# Mutating a minibinder against a bacterial ATP-binding protein

The binder covers a surface made of an exposed strand edge and a neighboring helix, which carries acidic side chains at one end and small nonpolar ones further along. The target is an ATP-binding protein from the Terrabacteria group, and the binder has 63 residues.

Target sequence: MTTEASRMTRGKGPRVVVVGPCASGKTTLVENLKSVGVDARVSGQEHSAIRNLWQRLEPDVLIALDLDLETLRERRYPTWSAGLYDVQHRRLEEAFEAADVTIDTSETPEEDVLEVALAVIAHYRASSE

Starting binder: MKLKFDFRGTPAQKEVFREYRKIKKKIRKKGGKLSKKEIENLIYSKLIELMIKAQEEEKKKKQ

Structure prediction before any mutation:
């Protein structure tokens, strides 16, 4: 146990975990949150047969990003099958049920997704006193 | 106080973001006197207000 890691990572923020299928924007959101000092993590839940893998990251705030298949294909994976899409959503079922906020990113710009996340974090901080 | 927001496939998500974009434009036009942090706080506070209102309206419809 190092006090240095605590000082560097435990400032004032909640542990934020982001889940979502491939191409949902979870990596971008986490990178942006980290850039403003938030302890944010991507969960690889969409790749896991263990339905609650996301819990091992011990989130204080869980954010789910979703998207439709056509947007997934437009963003990154033009040949992604409906079967693979459905498999990822099945793996994500428990995380989506537990999420504090879920955002359909098919019609939501990355800037707005980030601002929702920051607002939810601020709300968590205000209610944690 | 537990948050639970799920705006997938509902008009509520579109309404929240539409109103939010209007307010963000207003704040940016008038933000010359405010610090960057003050502008961000106003934006986040208003967004949370809109989301909570939408969540409360959805709960009333299901009762």
């Amino acid at each position: 146990m190092t006090t240095e890691a605590s000082r560097m990572t435990r400032g004032k923020g909640p542990r934020v975990v982001v889940v979502g299928p491939c191409a949902s924007g979870k990596t971008t959101l986490v990178e942006n949150l980290k850039s403003v000092g938030v302890d944010a993590r991507v969960s690889g839940q969409e790749h896991s047969a263990i339905r609650n893998l996301w819990q091992r990251l011990e989130p204080d705030v869980l954010i789910a990003l979703d998207l439709d298949l056509e947007t997934l294909r437009e963003r990154r994976y033009p040949t992604w099958s409906a079967g693979l899409y459905d498999v990822q959503h099945r793996r994500l079922e428990e995380a989506f049920e537990a999420a504090d906020v879920t955002i359909d990113t098919s019609e939501t710009p990355e800037e707005d997704v980030l601002e929702v996340a920051l607002a939810v974090i601020a709300h968590y901080r205000a209610s944690s006193e | 106080m537990k948050l639970k927001f799920d705006f997938r496939g509902t008009p509520a998500q579109k309404e929240v973001f539409r109103e939010y974009r209007k307010i963000k434009k207003k704040i940016r036009k008038k933000g010359g006197k405010l610090s960057k942090k003050e502008i961000e706080n106003l934006i986040y506070s208003k967004l949370i207000e809109l989301m909570i209102k939408a969540q409360e309206e959805e709960k009333k419809k299901k009762q």

The binder's opening loop lies along target Asp100 to Asp104, while its two helices face the target helix around Asp112 to His123. Each candidate mutates the running best, and mutations always belong to the binder. All structures and outcomes come from comparing computer predictions, and none is measured.

## Phe5→Ile

Binder Phe5 forms backbone hydrogen bonds with target Asp100 and Thr102. Would an isoleucine here outcompete the starting design?

Yes, it is predicted to, and it becomes the running best. Ile5 keeps those bonds and also packs against target Val101, which may add a nonpolar anchor to the strand pairing.

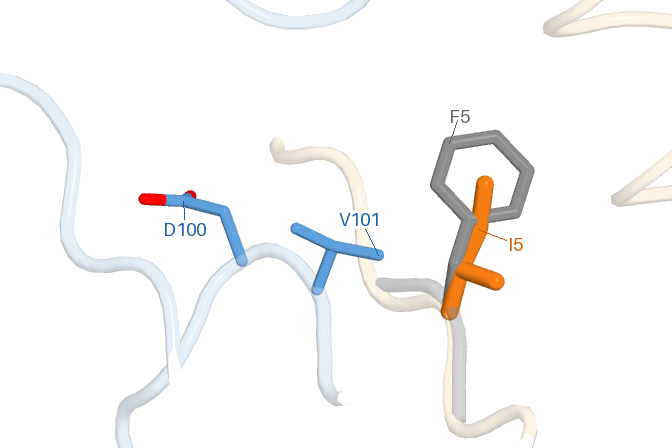
Phe5→Ile near target Asp100 and Val101, with the old side chain gray, the new one orange and target residues blue. Throughout, dashed lines are the polar contacts of just the one model drawn; a bond that most other predictions lack is treated as absent in the text.

## Ile5→Ser, Lys37→Gly and Ile48→Asn

Binder Ile5 rests on target Val101, Ile48 rests on target Ala119 and Val120, and Lys37 has no lasting contact. Are these mutations a help, a hindrance or neither?

They are a large predicted hindrance and are dropped. No reliable bound arrangement emerges. Two nonpolar contacts turn polar and glycine may loosen a helix, so any of the three could be responsible.

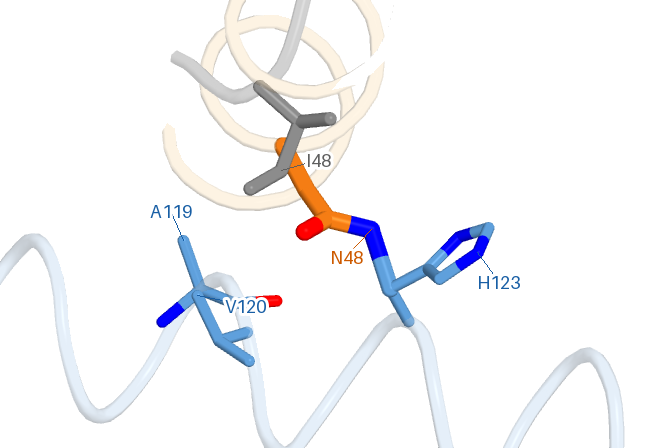
Ile48→Asn near target Ala119, Val120 and His123.

## Leu3→Asp, Phe7→Ile, Phe17→Tyr and Ile48→Leu

Binder Leu3 packs against target Val120 and His123, and Phe7 pairs its backbone with target Thr102. Phe17 covers target Thr108, Asp112 and Val116, while Ile48 sits on Ala119 and Val120. What happens to binding strength?

Predicted strength decreases, so the running best stands. Tyr17 and Leu48 keep the old contacts, but Asp3 only grazes target Asp100 and Ile7 has no steady partner. The loop is therefore the likelier source of the loss.

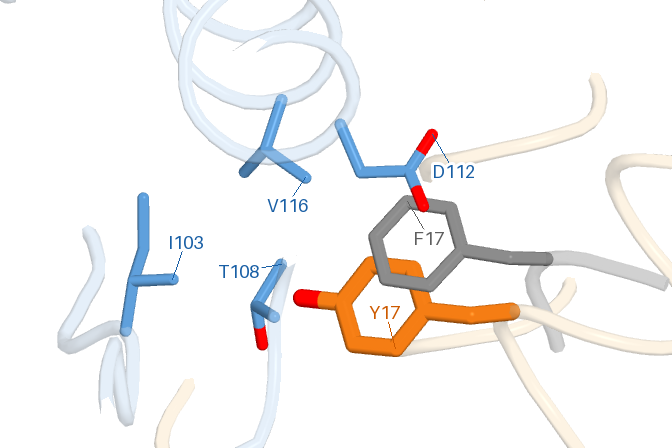
Phe17→Tyr near target Ile103, Thr108, Asp112 and Val116.

## Ile5→Phe, Arg21→Lys and Leu47→Phe

Binder Ile5 touches target Val101, Arg21 forms a salt bridge with target Asp112, and Leu47 lies over target Glu115, Val116 and Ala119. Would this candidate beat the running best?

No, it is predicted to lose and is set aside. Lys21 keeps the bridge, but Phe5 loses target Val101, Phe47 loses Glu115, and binder Leu3 slips off Val120. The larger rings may shift the fit, though no mutation is tested alone.

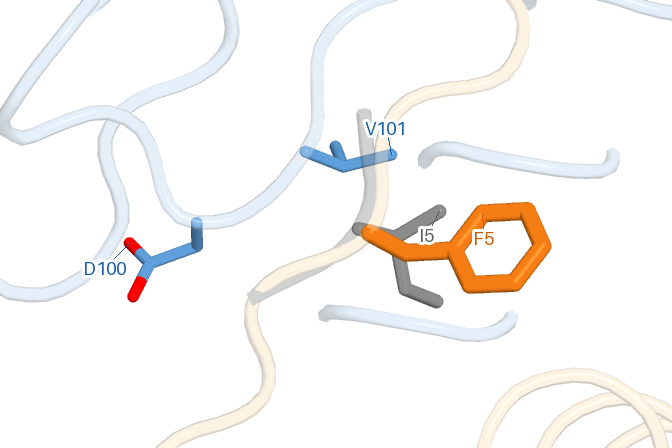
Ile5→Phe near target Asp100 and Val101.

## Lys24→Asp and Met51→Phe

Binder Lys24 forms a salt bridge with target Glu115, and Met51 packs against target Val116. Does this pair help or hinder?

It greatly hinders predicted binding and is discarded. Phe51 still reaches target Val116, whereas Asp24 makes no steady contact. Replacing a positive charge with a negative one beside an acidic patch is the likelier cost.

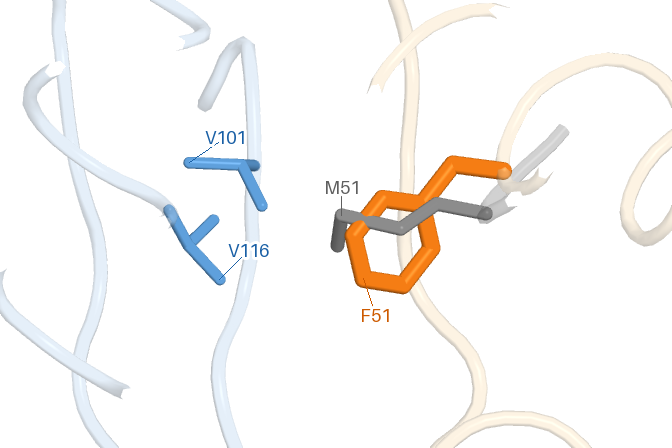
Met51→Phe near target Val101 and Val116.

## Tyr44→Trp and Ile48→Val

Binder Tyr44 lies on target Leu118, Ala119 and Ala122, next to Ile48 on target Ala119 and Val120. How does binding respond to enlarging one and shrinking the other?

Predicted strength falls sharply, and neither mutation is kept. The model cannot place the binder with confidence. Tryptophan may be too bulky or valine too short, but no contacts are available to decide.

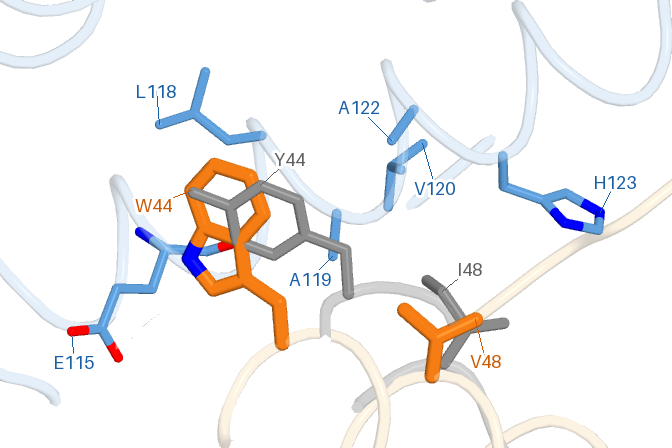
Tyr44→Trp and Ile48→Val near target Leu118, Ala119, Val120 and Ala122.

## Leu3→Thr, Tyr44→His and Leu47→Gln

All three binder residues pack on the target helix: Leu3 at Val120 and His123, Tyr44 around Ala119, and Leu47 around Val116. Could this candidate displace the running best?

No, it is predicted to lose badly. It has no dependable bound position, perhaps because removing both leucines leaves too little nonpolar surface. The histidine's own effect cannot be read from this combination.

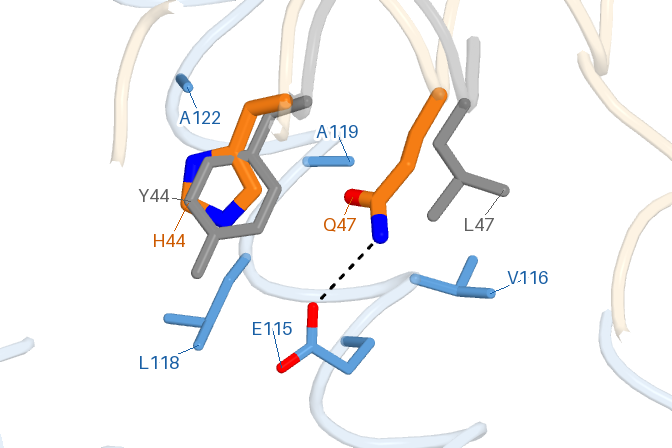
Tyr44→His and Leu47→Gln near target Glu115, Val116, Leu118, Ala119 and Ala122.

## Leu3→Asp, Phe7→Tyr, Phe17→Leu and Leu47→Asn

Binder Leu3 and Leu47 cover target Val120 and Val116 respectively, Phe7 pairs with target Thr102, and Phe17 spans target Thr108, Asp112 and Val116. What is your verdict on these mutations?

They are a severe predicted hindrance and are not carried forward. The binder's placement is again uncertain. As in the previous candidate, both leucines become polar, which suggests a shared cause without proving it.

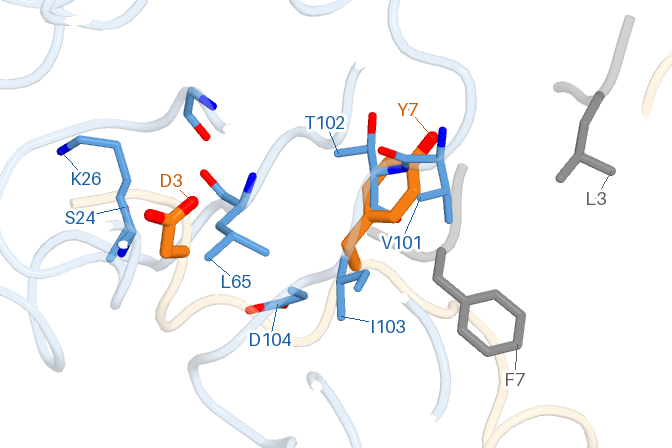
Phe7→Tyr and Leu3→Asp, laid onto the earlier design's pose, near target Val101, Thr102, Ile103 and Asp104.

## Lys4→Arg, Ile43→Glu and Ile52→Lys

Binder Lys4 hydrogen-bonds to the backbone of target Phe96, Glu97 and Ala99. Neither isoleucine touches the target steadily. What is the impact on binding?

Predicted strength increases, and all three mutations join the running best. Arg4 bonds to the backbone of target Glu97, Lys52 brushes target His123, and binder Lys2 gains a salt bridge with target Asp100. Yet Glu43 sits near the like charge of target Glu115, so the contacts do not fully explain the gain.

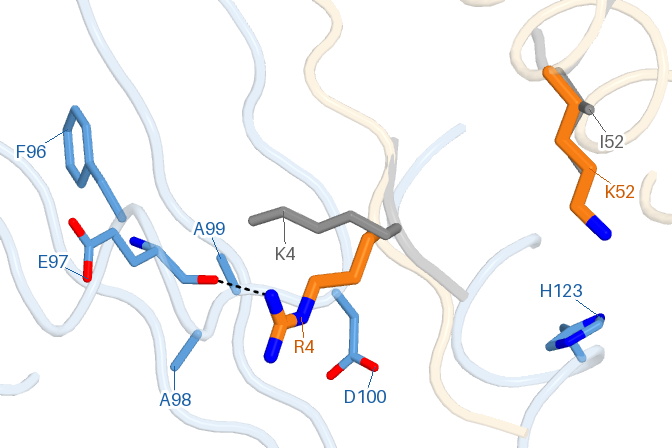
Lys4→Arg and Ile52→Lys near target Phe96, Glu97, Ala99, Asp100 and His123.

## Thr10→Gly, Glu15→Lys and Phe17→Met

Binder Thr10 and Glu15 have no lasting target contacts, while Phe17 covers target Thr108, Asp112 and Val116. Would this candidate come out ahead?

Probably not, as the two look evenly matched in the prediction, and the running best stays. Met17 loses target Thr108 but keeps Asp112 and Val116, and the other new residues make no steady contact. A flexible nonpolar chain seems an adequate substitute for the ring.

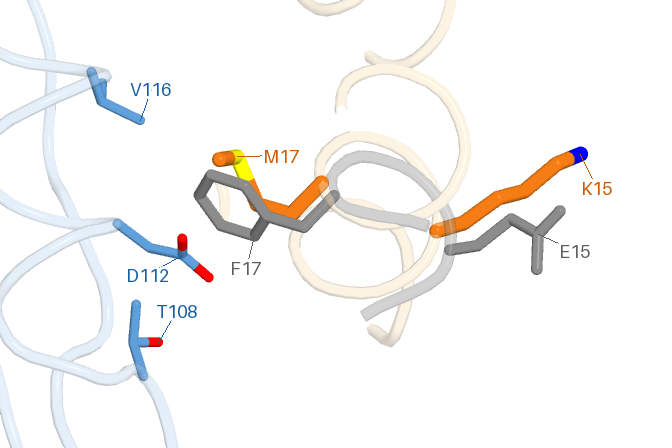
Phe17→Met and Glu15→Lys with target Thr108, Asp112 and Val116.

## Gln13→Leu, Lys14→His, Phe17→Met and Tyr44→His

Binder Gln13 hydrogen-bonds to target Thr108 and the Asp104 backbone, and Lys14 forms a salt bridge with target Glu107. Phe17 lies around target Asp112, and Tyr44 covers target Glu115, Leu118, Ala119 and Ala122. Help, hindrance or neither?

The set is a predicted help and becomes the running best. Leu13 grazes target Ile103, Thr108 and Val116, His14 has no steady partner, Met17 packs on Asp112 and Glu115, and His44 keeps Leu118, Ala119 and Ala122. The lost polar bonds appear dispensable, perhaps because water competes for them, though the source of the gain is unclear.

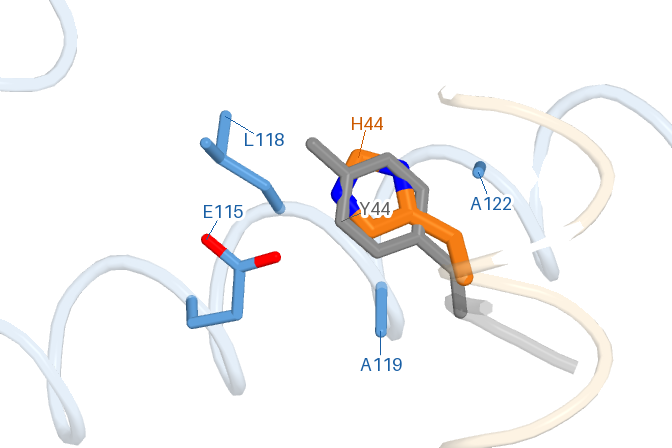
Tyr44→His near target Glu115, Leu118, Ala119 and Ala122.

## Lys2→Asn and Ile5→Phe

Binder Lys2 forms a salt bridge with target Asp100 and bonds to the Ala98 backbone. Ile5 pairs with the target strand and touches Val101. Which way does binding move?

Predicted strength rises, and both mutations are kept. Asn2 only skims target Asp100, but binder Met17 reaches target Val116. Phe5 now packs against target Val101, which it missed in earlier designs. That contact may matter more than which nonpolar residue supplies it, although the gain belongs to the pair.

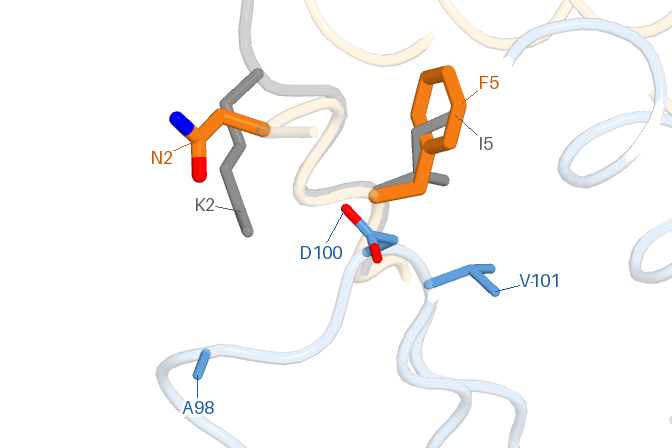
Ile5→Phe and Lys2→Asn near target Ala98, Asp100 and Val101.

## Leu3→Phe, Arg21→Phe and Glu43→Asp

Binder Leu3 sits on target Val120 and His123, Arg21 bridges to target Asp112, and Glu43 lies near target Glu115. Would this candidate outcompete the running best?

No, it is predicted to lose by a wide margin and is dropped. Phe3 leaves the target helix, Phe21 barely meets target Asp112, and Asp43 has no steady contact. Binder Arg8 also loses its bridge to target Asp66. Losing charge pairs and loop packing together probably explains the decline.

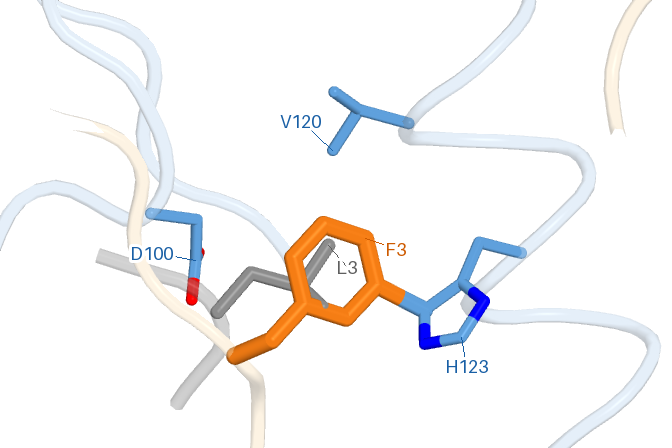
Leu3→Phe near target Asp100, Val120 and His123.

## Phe7→Trp

In the running best, binder Phe7 makes only glancing contact with target Thr102. Does a larger ring help or hinder?

Neither, according to the prediction, so Phe7 stays. Trp7 forms a backbone hydrogen bond with target Thr102 but adds no side-chain packing, which may be why its extra size brings no benefit.

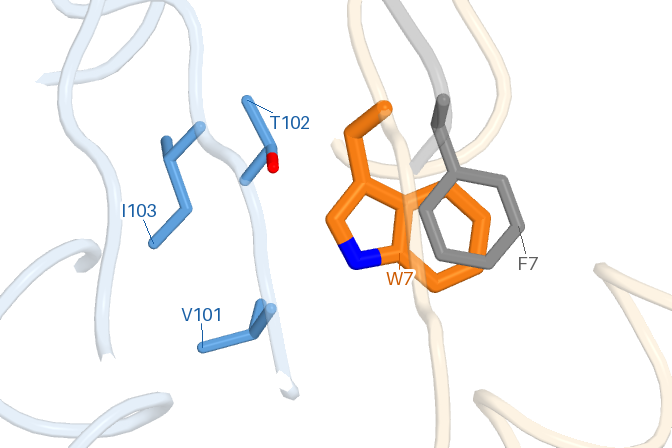
Phe7→Trp near target Val101, Thr102 and Ile103.

## Leu3→Phe, Arg4→Ala, Leu13→Ala and Lys24→Met

Binder Leu3 packs on target Val120 and His123, and Arg4 engages target Glu97, Ala98 and Asp100. Leu13 lightly touches the target around Thr108, and Lys24 bridges to target Glu115. What is the effect on binding strength?

Predicted strength drops steeply, leaving the running best unchanged. Phe3 keeps only target His123, Ala4 barely reaches the target, and Ala13 and Met24 have no steady contacts. Several losses coincide, including the Glu115 bridge that also vanished with Lys24→Asp.

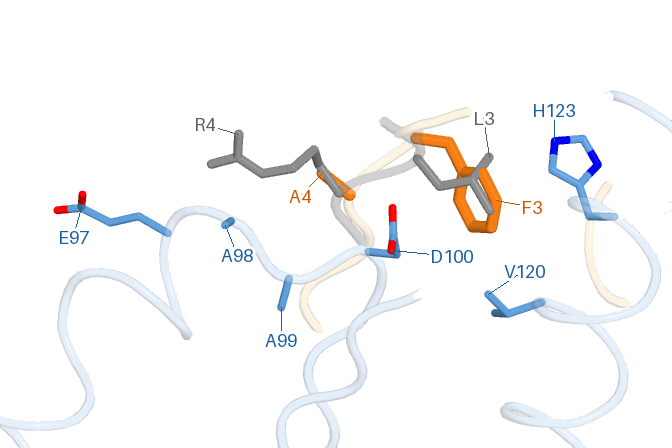
Arg4→Ala and Leu3→Phe near target Glu97, Ala98, Asp100, Val120 and His123.

## Arg8→Ser and Ile48→Gln

Binder Arg8 bridges to target Asp66 and packs on Phe96 and Thr102. Ile48 covers target Ala119, Val120 and His123. Could this pair overtake the running best?

No, it is predicted to fall far behind and is not kept. Ser8 only grazes target Thr102 and Asp104. Gln48 gains a hydrogen bond to the target Ala119 backbone but loses Val120, as does binder Leu3. The new bond probably cannot repay the lost salt bridge and nonpolar packing.

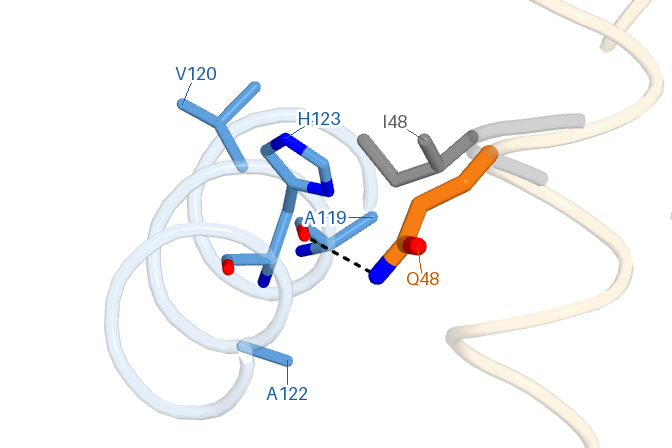
Ile48→Gln near target Ala119, Val120, Ala122 and His123.

## What this target wants from a binder

The overall best is the candidate that introduced Lys2→Asn and restored Phe5. It also carries Lys4→Arg, Gln13→Leu, Lys14→His, Phe17→Met, Ile43→Glu, Tyr44→His and Ile52→Lys. It is predicted to bind far better than the start, with a confidently modelled interface.

Final binder: MNLRFDFRGTPALHEVMREYRKIKKKIRKKGGKLSKKEIENLEHSKLIELMKKAQEEEKKKKQ

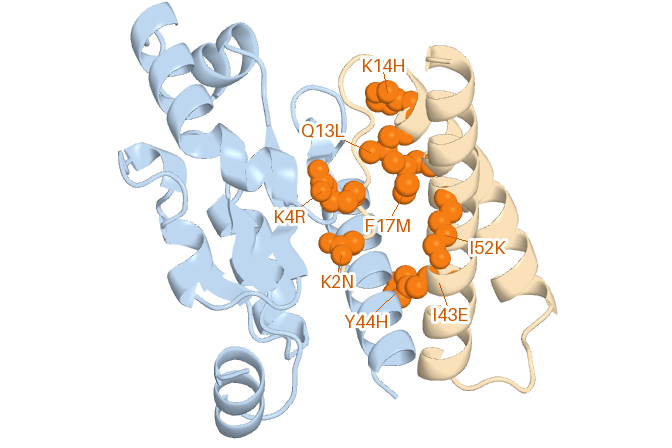
The final complex, with the target pale blue, the binder pale orange and side chains that differ from the start as orange spheres.

The predictions favor a binder loop that pairs its backbone with target Asp100 and Thr102, with isoleucine or phenylalanine at position 5 reaching target Val101. They favor long, positive side chains on either side of it: binder Arg4 at the target Glu97 backbone and Arg8 at target Asp66.

On the target helix, they favor positive charges at binder positions 21 and 24, facing Asp112 and Glu115. The patch formed by target Val116, Ala119 and Val120 suits the nonpolar binder residues Leu3, Leu47, Ile48 and Met51. Binder position 17 accepts methionine or phenylalanine, and position 44 accepts histidine or tyrosine over target Leu118, Ala119 and Ala122.

The changes to avoid are polar residues at binder positions 3, 47 and 48, phenylalanine at 3, and loss of the positive charge at 8, 21 or 24. Each appears only alongside other mutations, so these warnings are inferences from the predicted patterns.